Nanobody variants against the Lon N-terminal domain

The target is the N-terminal domain of Lon protease from Fervidobacterium nodosum.

Target sequence: LPAIAMRSNMVIFPNTVVPFYVGREISLMALEEAMEKTNQIVFVVNQKDPAVETPTEKDLYKVGTIVRIIQVGKLPDETFKVLVEGIARAKWIKNVGEKFFKFEIEILRTRYGKSKRLIALMRMVKEELHKYVQYSRKIPPETLMLLEDVDNPDVFADIAASLCPGNIEEKQQLLEIVHPANRLERILDILARET

Starting nanobody, numbered sequentially along the chain like the target: QLQLVESGGGLVQPGGSLRLSCEASGFNFSFVAMGWYRQAPGKQRELVAFIIKTGSTKYADSVKGRFTISRDNAKNTVYLQMNSLRPEDTAIYYCATVPTGAAADPRDDGYWGKGTPVTVSS

Structure prediction before any mutation:
Amino acid sequence: LPAIAMRSNMVIFPNTVVPFYVGREISLMALEEAMEKTNQIVFVVNQKDPAVETPTEKDLYKVGTIVRIIQVGKLPDETFKVLVEGIARAKWIKNVGEKFFKFEIEILRTRYGKSKRLIALMRMVKEELHKYVQYSRKIPPETLMLLEDVDNPDVFADIAASLCPGNIEEKQQLLEIVHPANRLERILDILARET
Amino acid sequence: QLQLVESGGGLVQPGGSLRLSCEASGFNFSFVAMGWYRQAPGKQRELVAFIIKTGSTKYADSVKGRFTISRDNAKNTVYLQMNSLRPEDTAIYYCATVPTGAAADPRDDGYWGKGTPVTVSS
């Protein structure tokens, strides 16, 4: 898959719909490849150091997200605003691209049952997020409505991870946790620190 | 290039009804959440209703029971049926895509339509 290295302060999770911005020529080439040859599918992965202008593979985290491009809009300053849907967490194996990143990808999945512990973790995270949003005036209250009817633990955990406070490293750690129960436990730890 | 075009606004008497439409172009919006927001003069923009991609809906308390949001994915259109209108419903109504992550605030994003004015007055 074509791949885009992100310098942003956000991590894109599966099951979320978010915008990001593309301005570097290497990223524009990957975007064009996705639109023309890979059915609007691209791999996104964050740089470990956002100050690196010309990254190599070693400058990237290993785990990123396969996304579907919903919309591309050109801005006046020649950057592009890209709206994407997160599809799956994956790790890159090998760069096979020359002029831009093109990775061999392994999708990260695990099997899980809907245990009583998992259901309780979902409830606990929902409650702690409600408390956190009341303290934080930066999060619109309608954002929590996205979680109210979500029954799928993996979807719930990814949306909650997206809403959870934390720096880029903490968010990347959440992306790398494949089992939704373990991801929800980490989210609770982060939320407890912030309250 | 995402475009959202609202229509159906106007002047109506208290107790009346209006049906707003929002036609989307440039993508298949069945994969995103859609919302209606409103802004009265001198007030901040507020959420009215939204509908997620699975079809579940949510409403602001002030409109619950009076307004109904729906979507027609074949037409890339979302609707807001507004019944039992009150003067406090007077506002410009905006259709928006509702991102599902914390990185985007739909109130500050460029995913809005131009708006359609609704005036409820005797």
């Amino acid at each position: 898959l074509p791949a885009i290295a992100m310098r942003s302060n956000m991590v894109i999770f599966p099951n979320t719909v978010v915008p990001f911005y593309v301005g570097r020529e290497i990223s524009l080439m990957a975007l064009e490849e996705a639109m023309e040859k890979t059915n609007q599918i691209v791999f996104v992965v964050n740089q470990k150091d956002p100050a690196v202008e010309t990254p190599t593979e070693k400058d990237l985290y290993k785990v990123g997200t396969i996304v579907r491009i919903i919309q591309v809009g050109k801005l006046p300053d020649e950057t592009f605003k890209v709206l994407v849907e997160g599809i799956a967490r994956a790790k890159w194996i090998k760069n096979v691209g020359e002029k831009f990143f093109k990775f061999e990808i392994e999708i990260l999945r695990t099997r899980y049952g809907k245990s009583k512990r998992l259901i309780a973790l979902m409830r606990m995270v929902k409650e702690e997020l409600h408390k956190y949003v009341q303290y934080s005036r930066k999060i619109p209250p309608e954002t929590l409505m996205l979680l109210e009817d979500v029954d799928n633990p993996d979807v719930f955990a990814d949306i909650a991870a997206s809403l959870c406070p934390g720096n880029i490293e903490e968010k990347q750690q959440l992306l790398e946790i494949v089992h939704p129960a373990n991801r929800l436990e980490r989210i609770l730890d982060i939320l407890a620190r912030e309250t | 290039q995402l475009q959202l075009v609202e229509s159906g606004g106007g002047l109506v008497q208290p107790g009346g009804s209006l049906r707003l439409s929002c036609e989307a172009s440039g993508f298949n919006f069945s994969f995103v959440a859609m919302g209606w927001y409103r802004q009265a003069p001198g007030k901040q923009r507020e959420l009215v209703a939204f509908i997620i991609k699975t079809g579940s809906t949510k409403y602001a308390d002030s409109v619950k029971g009076r307004f109904t949001i729906s979507r027609d994915n074949a037409k890339n259109t979302v609707y807001l049926q507004m019944n039992s209108l009150r003067p406090e419903d007077t506002a410009i109504y905006y259709c928006a895509t509702v991102p599902t992550g914390a990185a985007a605030d739909p109130r500050d994003d460029g995913y809005w339509g131009k708006g359609t004015p609704v005036t409820v007055s005797s």

All structures and effects on binding described here are computed, not measured.

The first variant, T100->D in the nanobody's CDR3, ranks lower than the starting design, which remains the reference. T100 hydrogen-bonds to the backbone of target strand residue V17 through both its main chain and its side chain, and rests against target L146. The variant cannot be placed reliably on the target, so its contacts are unknown. A carboxylate probably suits this partly nonpolar site poorly, and it cannot donate a hydrogen bond as threonine's hydroxyl can.

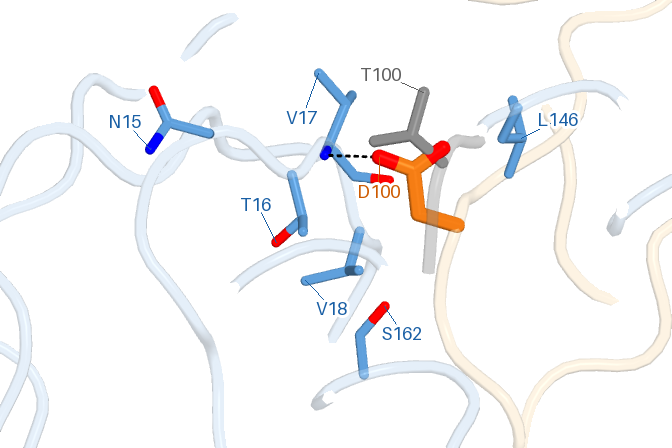
T100->D, with the old side chain in gray, the new one in orange, and target residues including V17 and L146 in blue. Only one of the repeated predictions is pictured each time, with dashes for its possible hydrogen bonds; the text counts only contacts that most of the models share.

A102->P, also in CDR3, is predicted to be deleterious. In the reference, the A102 backbone hydrogen-bonds to target S162 and the residue lies against L163 of the same helix. No dependable binding arrangement emerges with proline, whose ring may restrict the loop shape needed here.

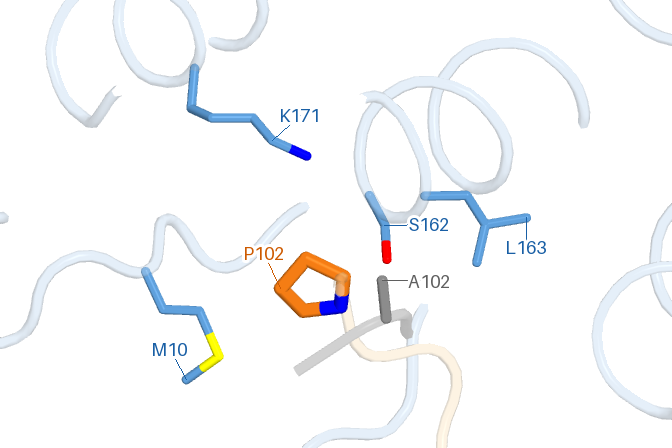
A102->P with target M10, S162, L163 and K171.

The CDR3 replacement G110->Y brings a predicted gain and becomes the reference. Glycine only grazes target K81, whereas tyrosine hydrogen-bonds to E142 on a target helix. Elsewhere, binder R107 gains a salt bridge to E142, and binder S56 and P99 engage target D149 and P19 respectively, while binder K58 loses its salt bridges to target E148 and D149. The benefit plausibly combines the new bond with this rearrangement.

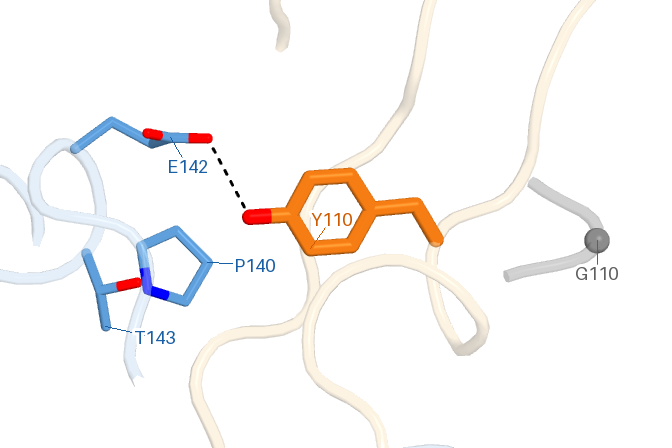
G110->Y near target P140, E142 and T143, with the old binder superimposed on the new pose.

V32->F in CDR1 is predicted to be neutral and is not kept. Valine lightly touches target V17, and phenylalanine packs against both V17 and I70. These hydrophobic strand residues appear to accommodate a ring without rewarding the added contact.

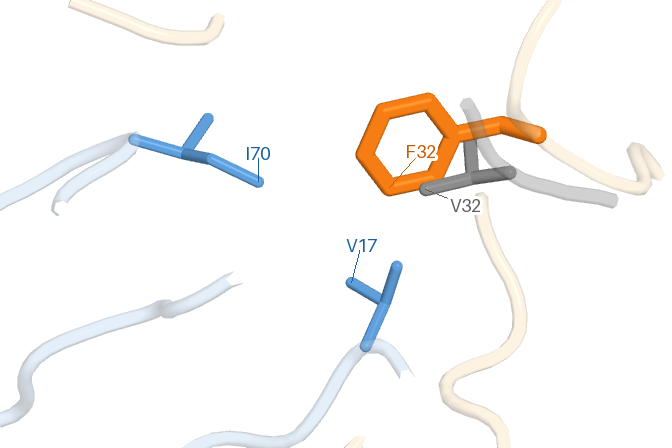
V32->F beside target V17 and I70.

With R107->K in CDR3, the variant ranks level with the reference, so arginine stays. The salt bridge to target E142 disappears, and lysine finds no lasting partner. New backbone hydrogen bonds, from binder D108 to target Y21 and from binder Y110 to target K81, may compensate.

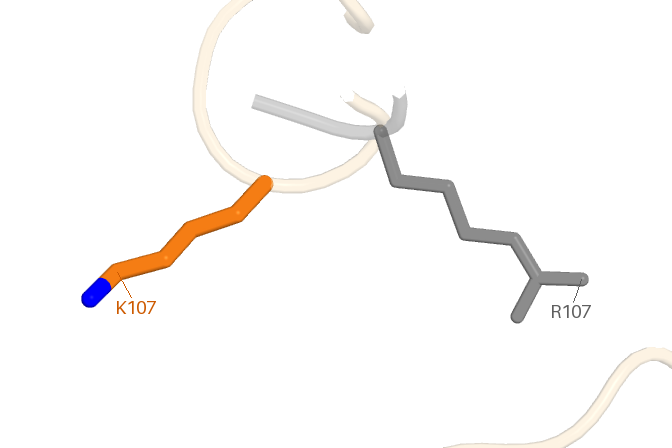
R107->K, with the old binder superimposed on the new pose and no target residue near enough to draw.

Y111->R in CDR3 produces a large predicted loss. Tyrosine lies against target strand residues K81 and L83, while the arginine variant has no reliably modelled position on the target. An aromatic ring suits leucine and the aliphatic stem of lysine. Arginine probably gives up that fit and brings a positive charge toward another.

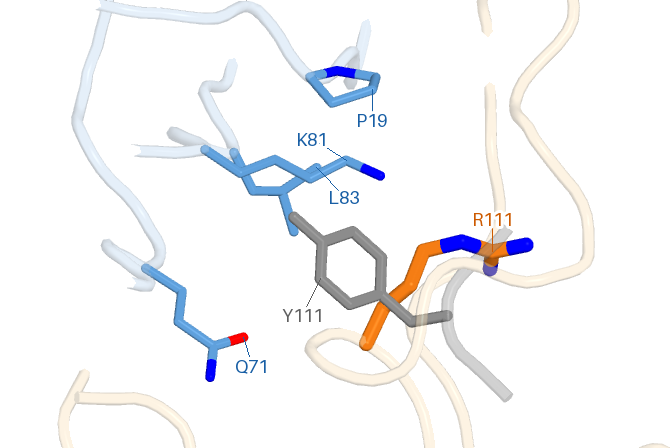
Y111->R with target P19, Q71, K81 and L83.

T57->F in CDR2 is predicted to be tolerated, leaving the reference unchanged. Both side chains only brush target M145, so the larger one apparently adds little useful surface.

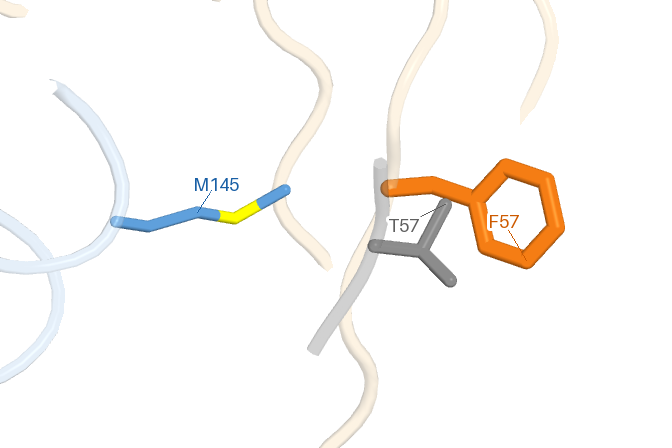
T57->F next to target M145.

Another CDR2 replacement, I52->A, comes out about even and is not carried forward. Isoleucine sits against target helix residues M145 and E148, and alanine keeps no consistent contact. That packing seems dispensable in this reference.

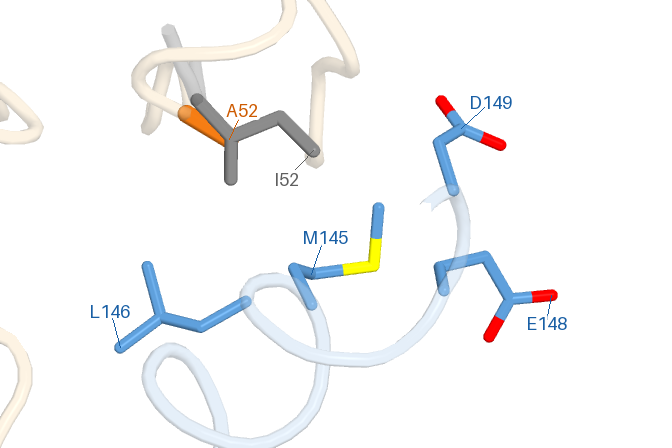
I52->A with target M145, L146, E148 and D149.

G26->T and F31->P, made together in CDR1, come out ahead in the prediction, and both enter the reference. Position 26 stays marginal, with glycine skimming target I70 and Q71 and threonine only Q71. F31 rests on target E85, while proline reaches both E85 and I70. Binder Q1 and A104 gain backbone hydrogen bonds to target Q71 and K138 respectively, although the links from binder R107 to target E142 and from binder D109 to target Y21 are lost. Proline may help shape CDR1 over I70, but neither replacement is tested alone, so the credit belongs to the pair.

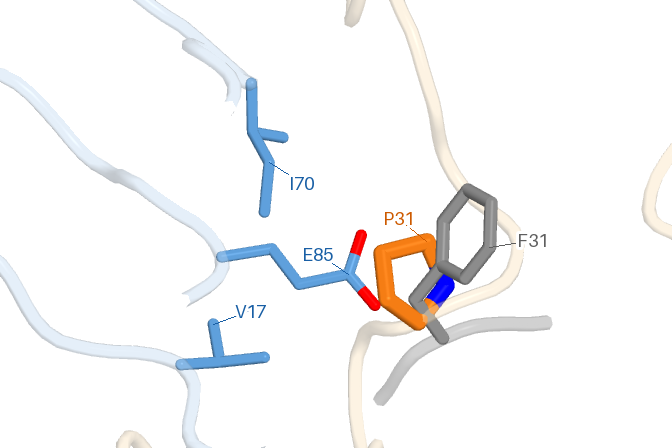
F31->P with target V17, I70 and E85.

V32->P makes no appreciable difference to the ranking, and valine is retained. Valine now grazes target I70, whereas proline packs against target V17. Binder F29 gains contact with V17 and I70 as binder F27 leaves I70 and P31 leaves target E85. CDR1 seems to trade comparable contacts, consistent with the earlier tolerance of phenylalanine here.

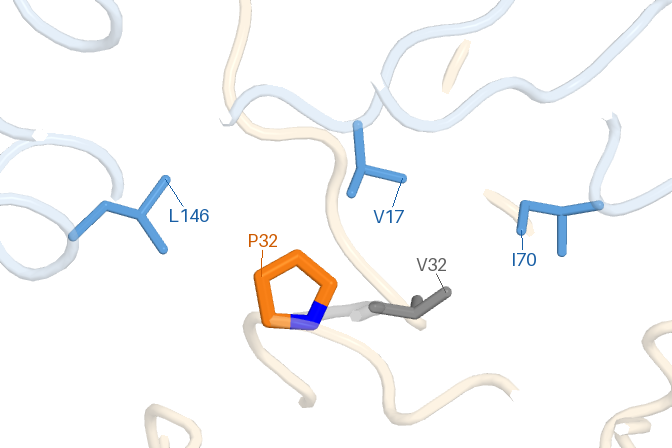
V32->P with target V17, I70 and L146.

The A102->V variant comes out behind in the prediction. In this reference, alanine makes only glancing contact with target K138, I139 and P140, and valine is similarly loose beside S162 and L163. Binder A104 loses its backbone bond and packing with target K138, and binder Q1 its bond to target Q71. Taken with the proline result, this suggests that position 102 needs a small residue that puts few constraints on the loop.

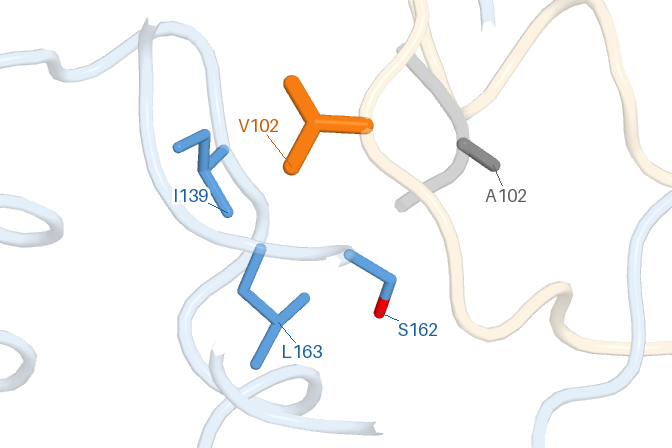
A102->V near target I139, S162 and L163, with the old binder superimposed on the new pose.

Combining A103->L with Y111->R in CDR3 is predicted to be severely damaging. Alanine scarcely reaches target K138 and P140, and leucine settles against target P19. At position 111, packing on target K81 and L83 gives way to a positive charge close to K81. The binder shifts, gaining salt bridges through its K53 and K58 but losing contacts through Q1, P31 and I52. Arginine is the likelier cause, since it ranks far lower alone in an earlier reference. The effect of leucine remains unresolved.

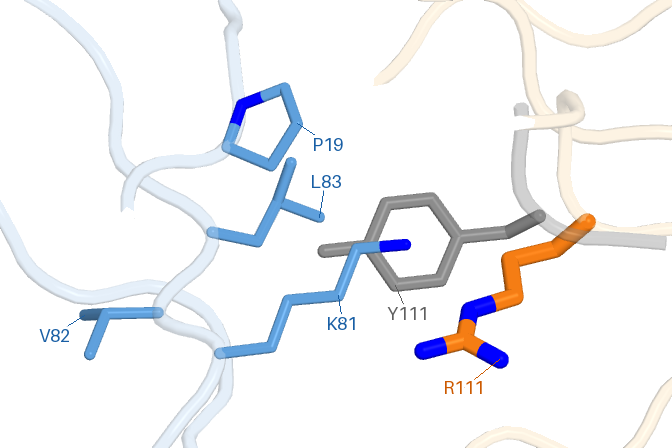
Y111->R in the double variant, with target P19, K81, V82 and L83.

D109->N in CDR3 ranks far higher and becomes the reference. Aspartate lies at the fringe of target P19, Y21 and K81, whereas asparagine packs against target loop residue P140. The binder repositions, bringing its T26 onto target I70 and its N28 against target R68, with a hydrogen bond from N28 to the backbone of target I69. Some contacts of binder Q1, L47 and I52 are lost. A neutral amide may be easier to bury than a carboxylate with no firm partner, allowing a better overall fit. The local contact alone does not explain so large a change.

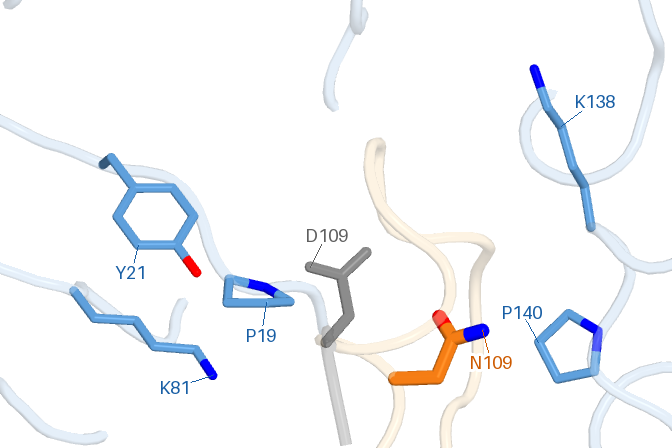
D109->N with target P19, Y21, K81, K138 and P140.

For Y111->F, the prediction is a large loss, so tyrosine stays. Phenylalanine keeps the contact with target K81 but not L83. Farther away, binder N28 loses its contacts with target I69 and I70, and binder A102 leaves target L163. Aromatic character alone thus appears insufficient. The hydroxyl may help position the ring, although no hydrogen bond to the target is seen that would account for this.

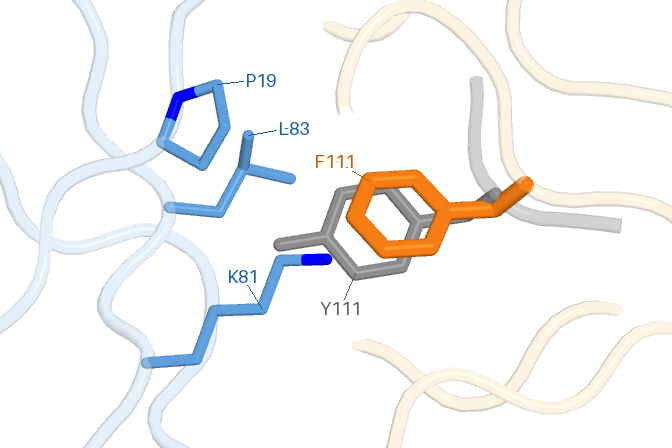
Y111->F with target P19, K81 and L83.

G101->K in CDR3 falls far behind in the prediction and is not kept. Glycine is lightly surrounded by target T16, V17, V18, P140, T143 and S162. Lysine reaches target M10 and the binder moves, picking up contacts with target V17, P19 and D149 while its Q1, S25 and T26 lose their hold on the target strand from I70 to V72. There is probably too little room for a long side chain without displacing the binder.

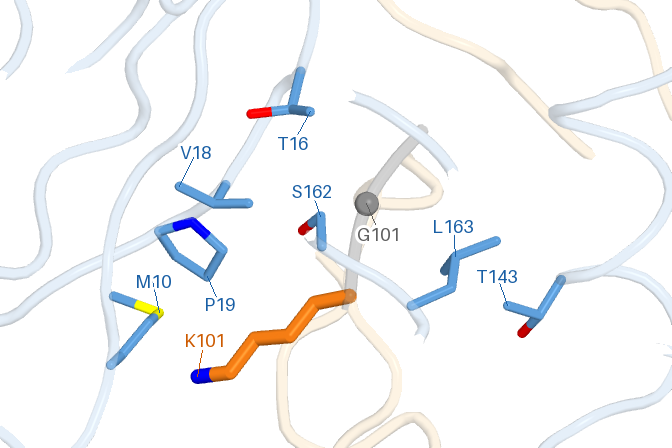
G101->K among target residues including M10, T16, V18, T143 and S162.

The best design overall carries G26->T, F31->P, D109->N and G110->Y. It ranks far higher than the start, and its interface is predicted with confidence.

Its sequence is: QLQLVESGGGLVQPGGSLRLSCEASTFNFSPVAMGWYRQAPGKQRELVAFIIKTGSTKYADSVKGRFTISRDNAKNTVYLQMNSLRPEDTAIYYCATVPTGAAADPRDNYYWGKGTPVTVSS

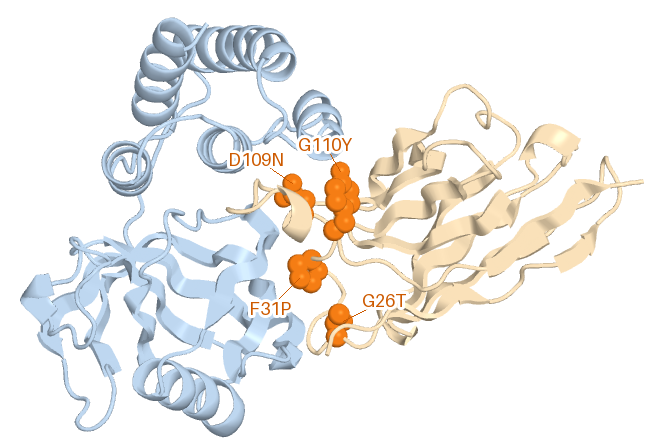
The whole final complex, with the target in pale blue, the binder in pale orange, and side chains that differ from the start as orange spheres.

The predictions favor a binder that covers both the target strand around I70 and the helix bearing E142, M145 and L146. In the final model, binder T26, F27, N28, P31 and V32 gather around I70, offering largely nonpolar packing and hydrogen bonds to the strand's backbone. Binder Y37, L47 and F50 meet the helix, and binder K53 and K58 form salt bridges with target E85 and D149 respectively. Of these positions only 26, 31 and 32 are varied, so the others are supported by modelled contacts alone.

The clearest predicted preferences lie in the binder's CDR3: threonine at 100 to bond with the target V17 backbone, glycine at 101 and alanine at 102 to keep the loop compact, neutral asparagine at 109 against target P140, tyrosine at 110 to bond with target E142, and tyrosine specifically at 111 over target K81 and L83. Binder positions 32, 52, 57 and 107 tolerate the replacements tried without predicted benefit. The choices to avoid, according to the predictions, are aspartate at 100 or 109, lysine at 101, proline or valine at 102, and arginine or even phenylalanine at 111.